# An antibody Fv against a HigA family antidote protein

The surface covered by this antibody centred on a phenylalanine in a loop, flanked by helices bearing acidic and basic side chains. It belonged to our target, a HigA family addiction module antidote protein from Bacillota.

Target sequence: MKSNHDISAIPPETVIWEQIRMHNMKKEEFTDRMFLSKENADSLLNGKMKLTYDIALRLKHVFGNSTDFWLNLESAYRKNKSELFK

Starting Fv: VH: QVQLKESGPGLVAPSQSLSITCTVSGFSLTEYGVHWVRQPPGKGLEWLGVITRYGGTAYNSALMSRVSISKDNSKSQVFLKMKSLQTDDTAMYYCARSKGRYWGEGVPMEYWGQGTSVTVSS VL: QAVVTQESALTTSPGETVTLTCRSSTGAVTTSNNANWVQEKPDHLFTGLIGGTSNRAPGVPARFSGSLIGDKAALTITGAQTEDEAIYFCALQFSITAVFGGGTKLTVL

This is the structural model for those sequences.
Amino acid sequence: MKSNHDISAIPPETVIWEQIRMHNMKKEEFTDRMFLSKENADSLLNGKMKLTYDIALRLKHVFGNSTDFWLNLESAYRKNKSELFK
Amino acid sequence: QVQLKESGPGLVAPSQSLSITCTVSGFSLTEYGVHWVRQPPGKGLEWLGVITRYGGTAYNSALMSRVSISKDNSKSQVFLKMKSLQTDDTAMYYCARSKGRYWGEGVPMEYWGQGTSVTVSS
Amino acid sequence: QAVVTQESALTTSPGETVTLTCRSSTGAVTTSNNANWVQEKPDHLFTGLIGGTSNRAPGVPARFSGSLIGDKAALTITGAQTEDEAIYFCALQFSITAVFGGGTKLTVL
């Protein structure tokens, strides 16, 4: 019974959406504060973009948390997803 | 007609603070951001920071402890504040309109103000 | 902080094609750096020419084009004119900040 593996591998965009909601931020405001194009923000929020070091720095700028928090979130998700679909 | 006009103190003593106001017309600060840029005498341009339409800010990393940018959308004013001024802060100070939310959306800094001269001297 | 480097001066003649370059100390310039170009004419007259590497501002003559050439951003003036004599600054984006180059004085003789 491995019902918890999906919870431990939370997609980064899920955490980002929760932060947007907690800050009472519209998607358009998030895009603006991240200094992203609409297209790149949509990719990030839809899980179609890697959470690079640059993106982690921007997320720290907007929401706080450390750069390492955001990078570790991405790393854990990608590793868990890779092992699940071997 | 897109216009930006800077208004500042002209002369500031060392260690004091600088406040410059950029008054804009022909566009809304709820739709466009504003950059601040300075040019020391006989030198090139130095980007100071930006405030976006939603009030997000970013600053030159070498200056971010001394610089802040704010705005009043209803008064069509953007404010630059700098603290702990020294003689090498002597420059022309400019505000410029940002077309988009980021540098790649349109042409940032398409329209510039005339600039205001600030001299830091005892 | 990154250093952005431009030629200090270039000389061209009317009708010639000239290319100004913009180099980053952090590595190759890419579209992620969103290079932009600003023209300074006498009496501190600043005008934005190019943004997002290659996007011309409205009213900017078609002879001005922006691109990436090798590891650098480039401003090319195809068929330079005497009124193009000016100082040209590039700026590169690094994450949420920007850095100007030192400017290139273009002389058109």

Every structure and binding effect here was computed, not measured in a laboratory. Numbering runs sequentially along each chain, with binder residues marked VH or VL. Each round mutated the best design so far, called the reference.

Round 1. We began with VL I96D, at a CDR-L3 isoleucine that rested against the target's Phe35, Arg58 and His61. This variant's predicted binding was far weaker than that of the reference, and no reliable pose emerged. A charged side chain was probably a poor partner for the Phe35 ring, even with an arginine nearby.

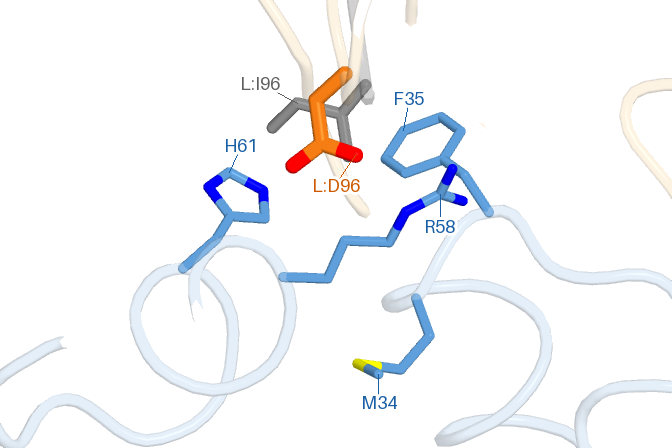
VL I96D overlaid on the reference pose near target Phe35, Arg58 and His61, with the old side chain gray, the new one orange and target residues blue. Each close-up shows one of several predicted models, with close polar atoms joined by dashes; the text follows the consensus of the predictions, so the two can differ.

Round 2. Next came VH Y54G + VH T57K, in CDR-H2. The tyrosine lay against target Glu28, Glu29 and Asp32 and hydrogen-bonded to Glu28; its backbone bonded to Arg33, and the threonine's to His61. The mutated sequence was predicted to bind about as tightly as before and was not kept. Glycine only grazed Asp32, while lysine preserved the backbone bond. The contacts did not explain why losing the ring cost so little.

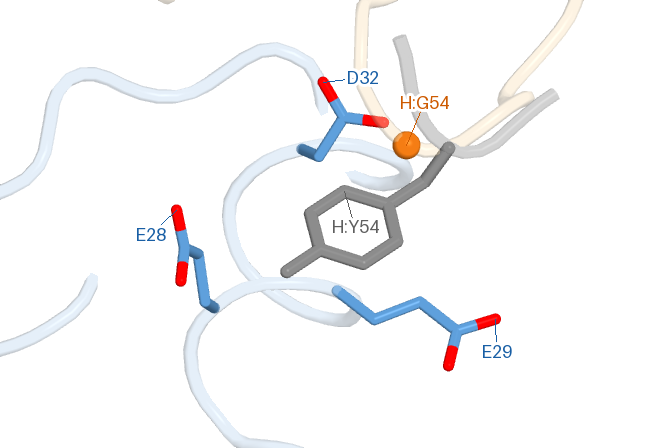
VH Y54G beside target Glu28, Glu29 and Asp32.

Round 3. VH T52N + VH A58W replaced two residues touching target Phe35, the threonine also contacting and hydrogen-bonding to Asp32. The modelled complex held together far less tightly than the reference, with no dependable pose. Tryptophan may have crowded Phe35, or asparagine may have disturbed the Asp32 bond.

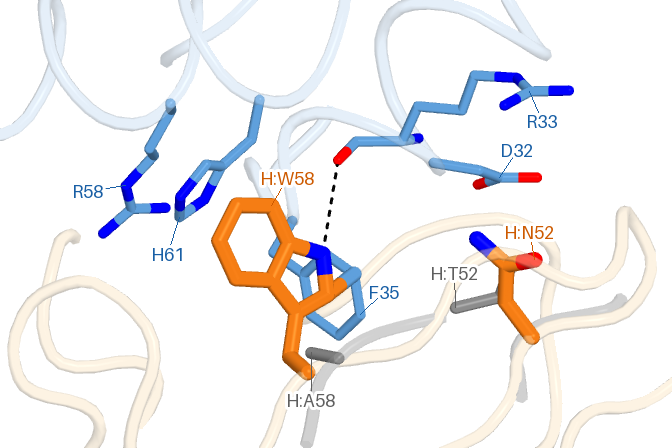
VH T52N + VH A58W near target Asp32, Phe35 and His61.

Round 4. In VH Y102R + VL S95R, the CDR-H3 tyrosine had covered target Phe35, Leu36 and Ser37, while the serine had hydrogen-bonded to Asp54 and, through its backbone, Arg58. So, variant versus reference: the variant was predicted to bind more weakly. Its placement was uncertain, but long, charged arginines may have fitted poorly where a ring and a small hydroxyl had been.

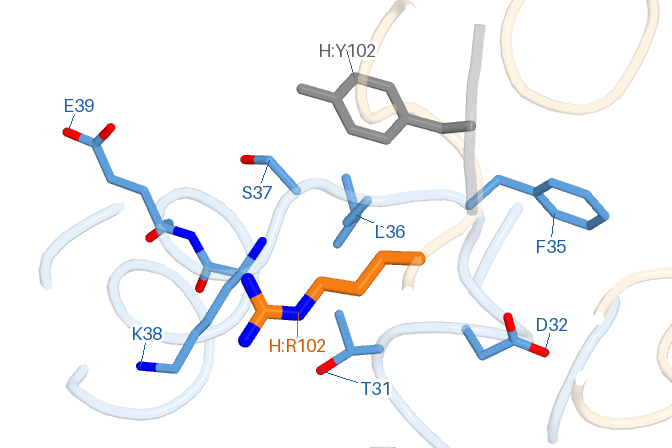
VH Y102R overlaid on the reference pose near target Phe35, Leu36, Ser37 and Lys38.

Round 5. VH G56E changed a CDR-H2 glycine that just brushed target Asp32 and Arg33. It left the antibody a weaker predicted binder, without a trustworthy pose. Glutamate was perhaps too long for the space, or was repelled by Asp32.

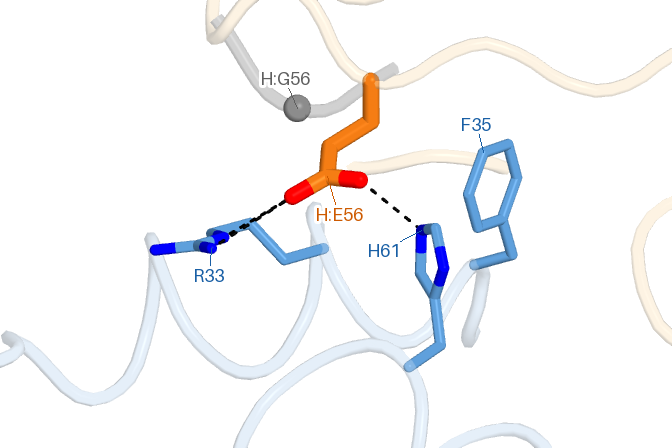
VH G56E beside target Arg33, Phe35 and His61.

Round 6. VH Y54E + VH G56S altered that same glycine and the tyrosine lying over target Glu28, Glu29 and Asp32. Here the computed binding was weaker than that of the reference, and the geometry was unresolved. An acid facing an acidic patch was the likely problem, although the serine could have contributed.

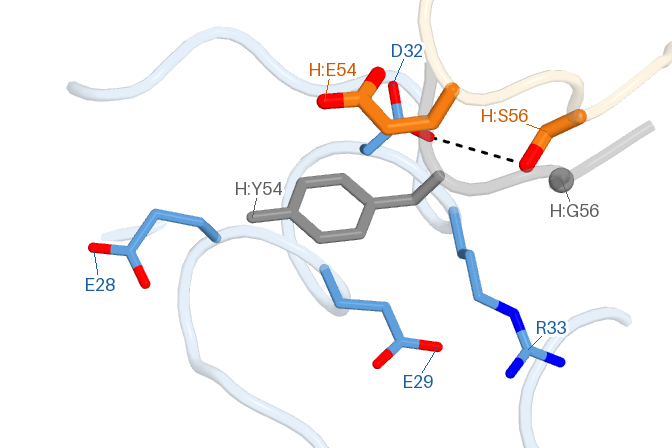
VH Y54E + VH G56S near target Glu28, Glu29, Asp32 and Arg33.

Round 7. VH Y54F + VH E105D removed the hydroxyl from the tyrosine bonded to target Glu28 and shortened a CDR-H3 glutamate that had no consistent target contact. This sequence was predicted to bind more tightly and became the reference. Phenylalanine lost the Glu28 hydrogen bond but kept the packing and the backbone bond to Arg33; aspartate still made no lasting contact. Perhaps the hydroxyl had not repaid the cost of shedding water, though an indirect effect of the aspartate was also possible.

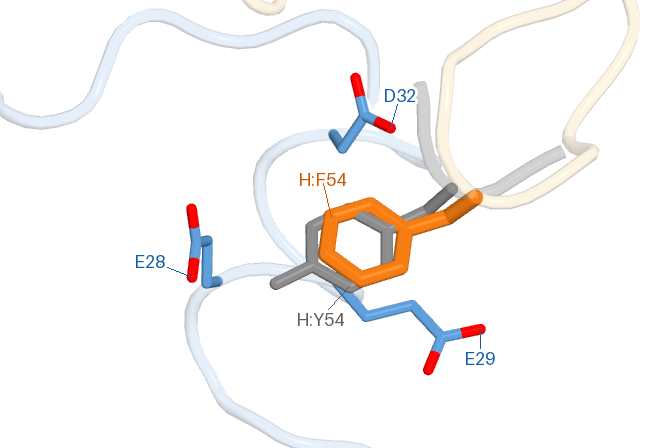
VH Y54F beside target Glu28, Glu29 and Asp32.

Round 8. VH T57K now came alone, at the threonine whose backbone bonded to target His61. The modelled complex was about as tight as the reference, which stayed in place. Lysine made the same bond, as one might expect of a contact that did not use the side chain.

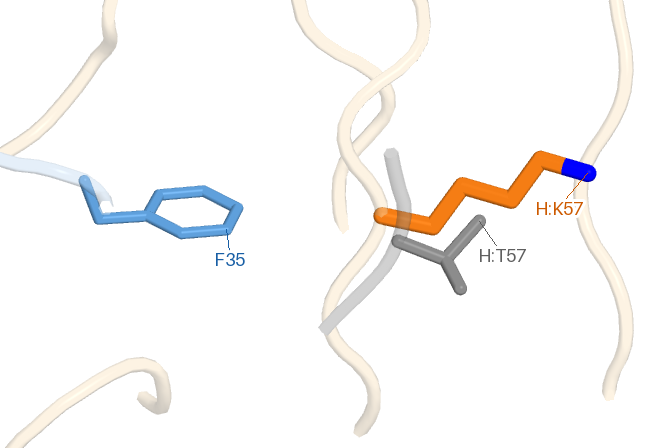
VH T57K with target Phe35.

Round 9. VH T57K + VL Q93R paired that mutation with one at a CDR-L3 glutamine that scarcely reached target Phe35 and Arg58. Set against the reference, the variant bound tighter in the prediction, and both mutations were carried forward. Lysine kept the His61 bond, and arginine hydrogen-bonded to the backbone of Phe35. Since lysine alone had changed little, the arginine probably supplied the gain. Its new bond apparently outweighed both the nearby positive charge of target Arg58 and the loss of the VL Ser95 backbone bond to that residue.

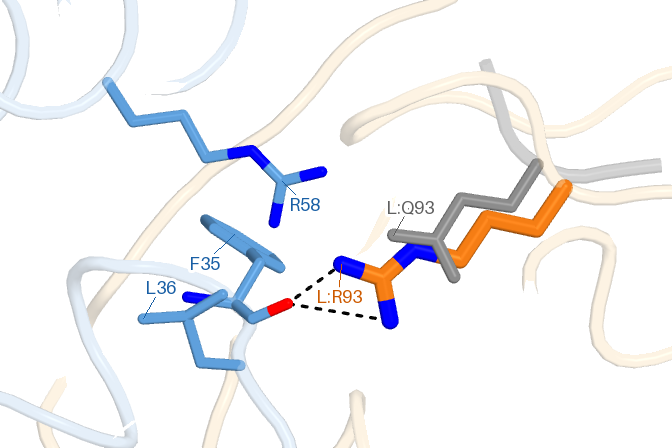
VL Q93R beside target Phe35, Leu36 and Arg58.

Round 10. VH G56Y + VH G104L replaced two glycines, the first now skimming target Asp32 and Phe35, the second, in CDR-H3, skimming Phe35, Leu36 and Ser37. The pair made the antibody a far weaker predicted binder that could not be placed reliably. Added bulk at either site may have held the loops away from the target.

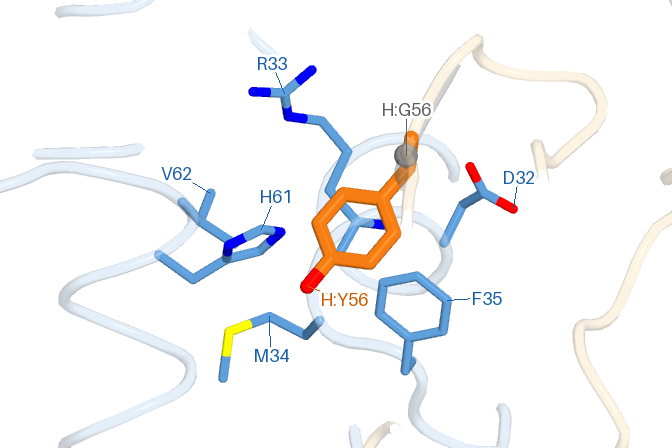
VH G56Y overlaid on the reference pose near target Asp32, Phe35 and His61.

Round 11. VH F54G + VL R93E removed the ring over target Glu28, Glu29 and Asp32 and reversed the charge of the residue bonded to Phe35. Binding was computed to be far weaker than that of the reference. Glycine kept only a backbone bond to Asp32, and glutamate found no steady partner. VH Arg53 lost its salt bridge to Glu28 and VH Thr52 its packing against Asp32, although backbone bonds appeared elsewhere. Since glycine had been tolerated in round 2, the charge reversal was the likelier cause, but it was not tested alone.

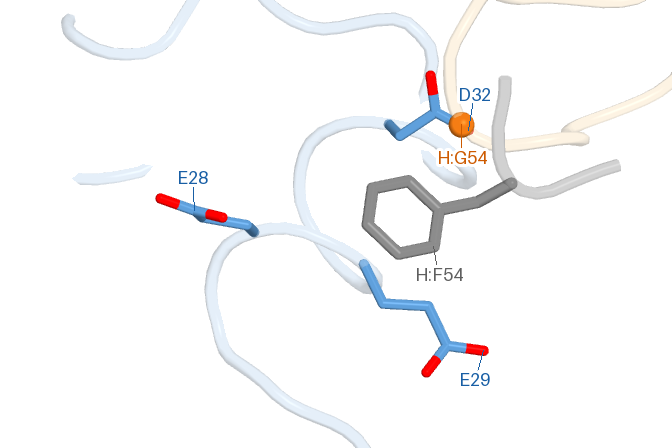
VH F54G beside target Glu28, Glu29 and Asp32.

Round 12. VL S95G + VL I96M changed the serine bonded to target Asp54 and the isoleucine against Phe35 and Arg58. The resulting sequence bound with roughly unchanged predicted tightness and was set aside. Glycine lost the hydrogen bond, methionine retained the isoleucine's partners, and VH Thr52 no longer lay against Asp32. Hydrophobic cover here may have mattered more than the serine's bond.

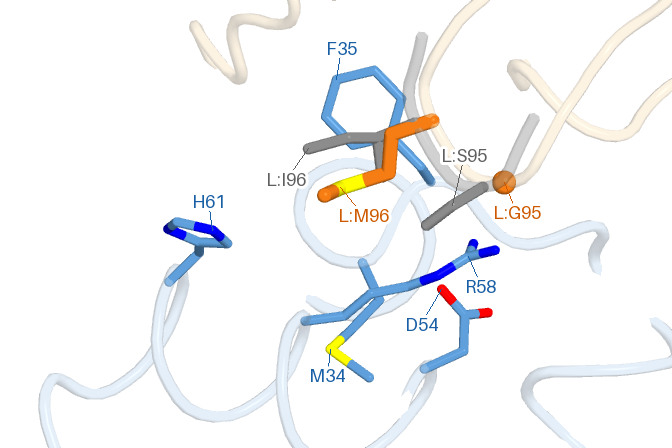
VL S95G + VL I96M near target Phe35, Asp54 and Arg58.

Round 13. VH G104L was then tried by itself, at the glycine lightly touching target Phe35, Leu36 and Ser37. The complex was predicted to be far less tight than the reference. Leucine did settle against Leu36 and Ser37, so added contact was no guarantee of improvement. The loop probably needed glycine's small size or backbone freedom.

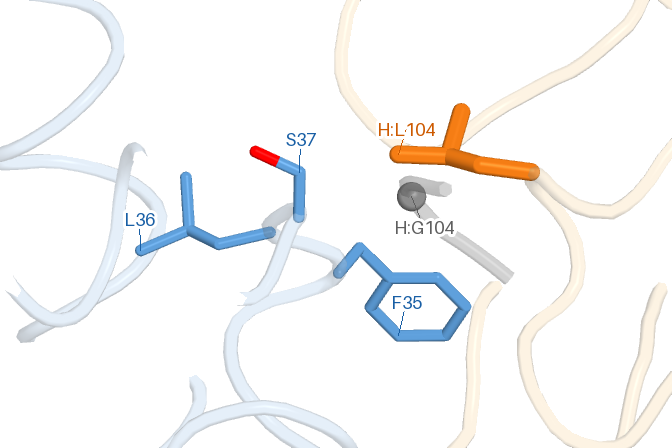
VH G104L beside target Phe35, Leu36 and Ser37.

Round 14. VH G56A added a methyl group where glycine had grazed target Asp32 and Phe35. So, this variant versus the reference: it was predicted to bind tighter, and it became the new reference. Alanine nestled against Phe35, apparently filling a small gap that had not suited glutamate.

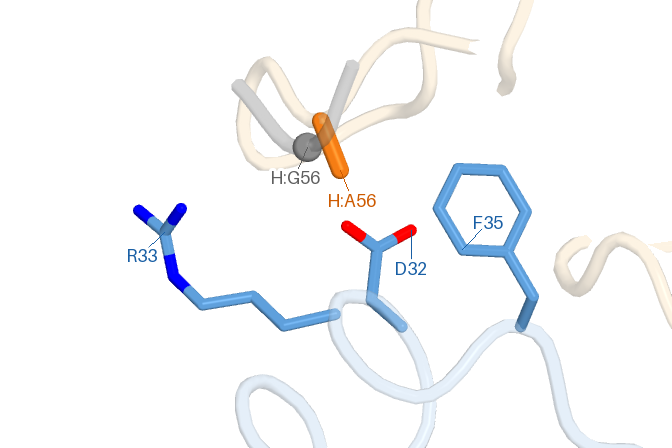
VH G56A beside target Asp32, Arg33 and Phe35.

Round 15. VH F54I + VH Y102H exchanged the phenylalanine on the acidic patch and the tyrosine, which by now rested on target Thr31, Asp32 and Lys38. These mutations left a far weaker predicted binder, with no clear pose. One or both sites may have preferred a broader side chain.

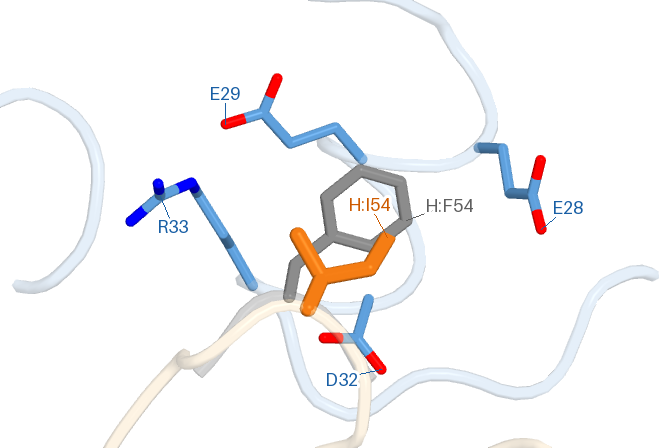
VH F54I near target Glu28, Glu29, Asp32 and Arg33.

Round 16. VH G55Q + VH G104L replaced a glycine just reaching target Asp32 and the glycine beside Phe35, Leu36 and Ser37. This variant's modelled binding was far weaker than that of the reference. Glutamine made no persistent contact, and leucine again met Leu36 and Ser37; VH Val50 gained packing against Phe35, while VH Tyr102 lost it against Asp32. Given round 13, leucine could have accounted for the decline, leaving glutamine's effect unknown.

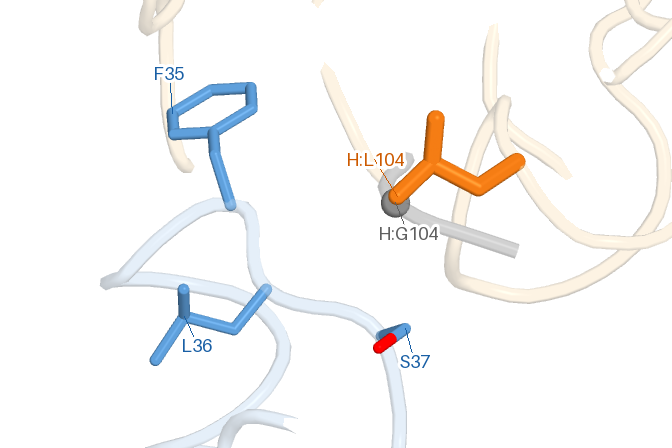
VH G104L with target Phe35, Leu36 and Ser37.

The best design overall came from round 14. It carried VH Y54F + VH G56A + VH T57K + VH E105D + VL Q93R and was predicted to bind far better than the starting Fv, with a confidently modelled interface.

Final sequence: VH: QVQLKESGPGLVAPSQSLSITCTVSGFSLTEYGVHWVRQPPGKGLEWLGVITRFGAKAYNSALMSRVSISKDNSKSQVFLKMKSLQTDDTAMYYCARSKGRYWGDGVPMEYWGQGTSVTVSS VL: QAVVTQESALTTSPGETVTLTCRSSTGAVTTSNNANWVQEKPDHLFTGLIGGTSNRAPGVPARFSGSLIGDKAALTITGAQTEDEAIYFCALRFSITAVFGGGTKLTVL

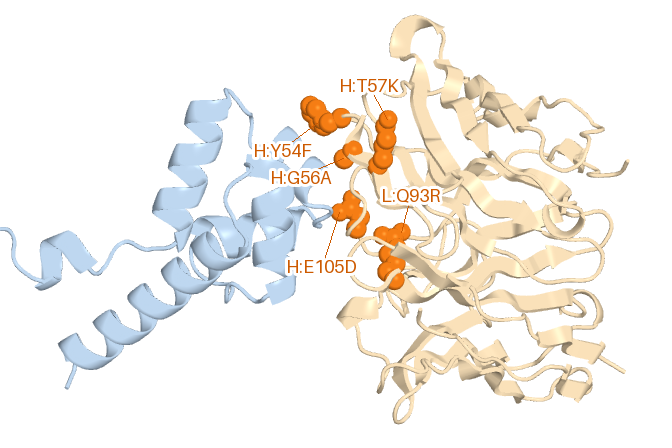
The whole final complex, with the target pale blue, the binder pale orange and side chains that differ from the start as orange spheres.

What, then, did this target want? The predictions favored close hydrophobic cover around its Phe35, supplied by VH Thr52, VH Ala56, VH Ala58, VH Trp103 and VL Ile96. Alanine was the best residue tried at VH 56, and methionine appeared acceptable at VL 96. They also favored arginine at VL 93, although its bond to the Phe35 backbone was not among the final model's main contacts.

Along the target's acidic helix, the favored design used VH Thr52 to hydrogen-bond with Asp32 and VH Arg53 to pair with Glu28, with the rings of VH Phe54 and VH Tyr102 lying alongside. The bond from VL Ser95 to target Asp54 seemed more dispensable, and VH 57 accepted threonine or lysine.

The predictions argued for keeping glycine at VH 104 and avoiding acids at VL 96 and VH 56. Less certainly, because those mutations came in pairs, they also disfavored acids at VH 54 and VL 93, a bulky residue at VH 58, and replacement of VH Tyr102.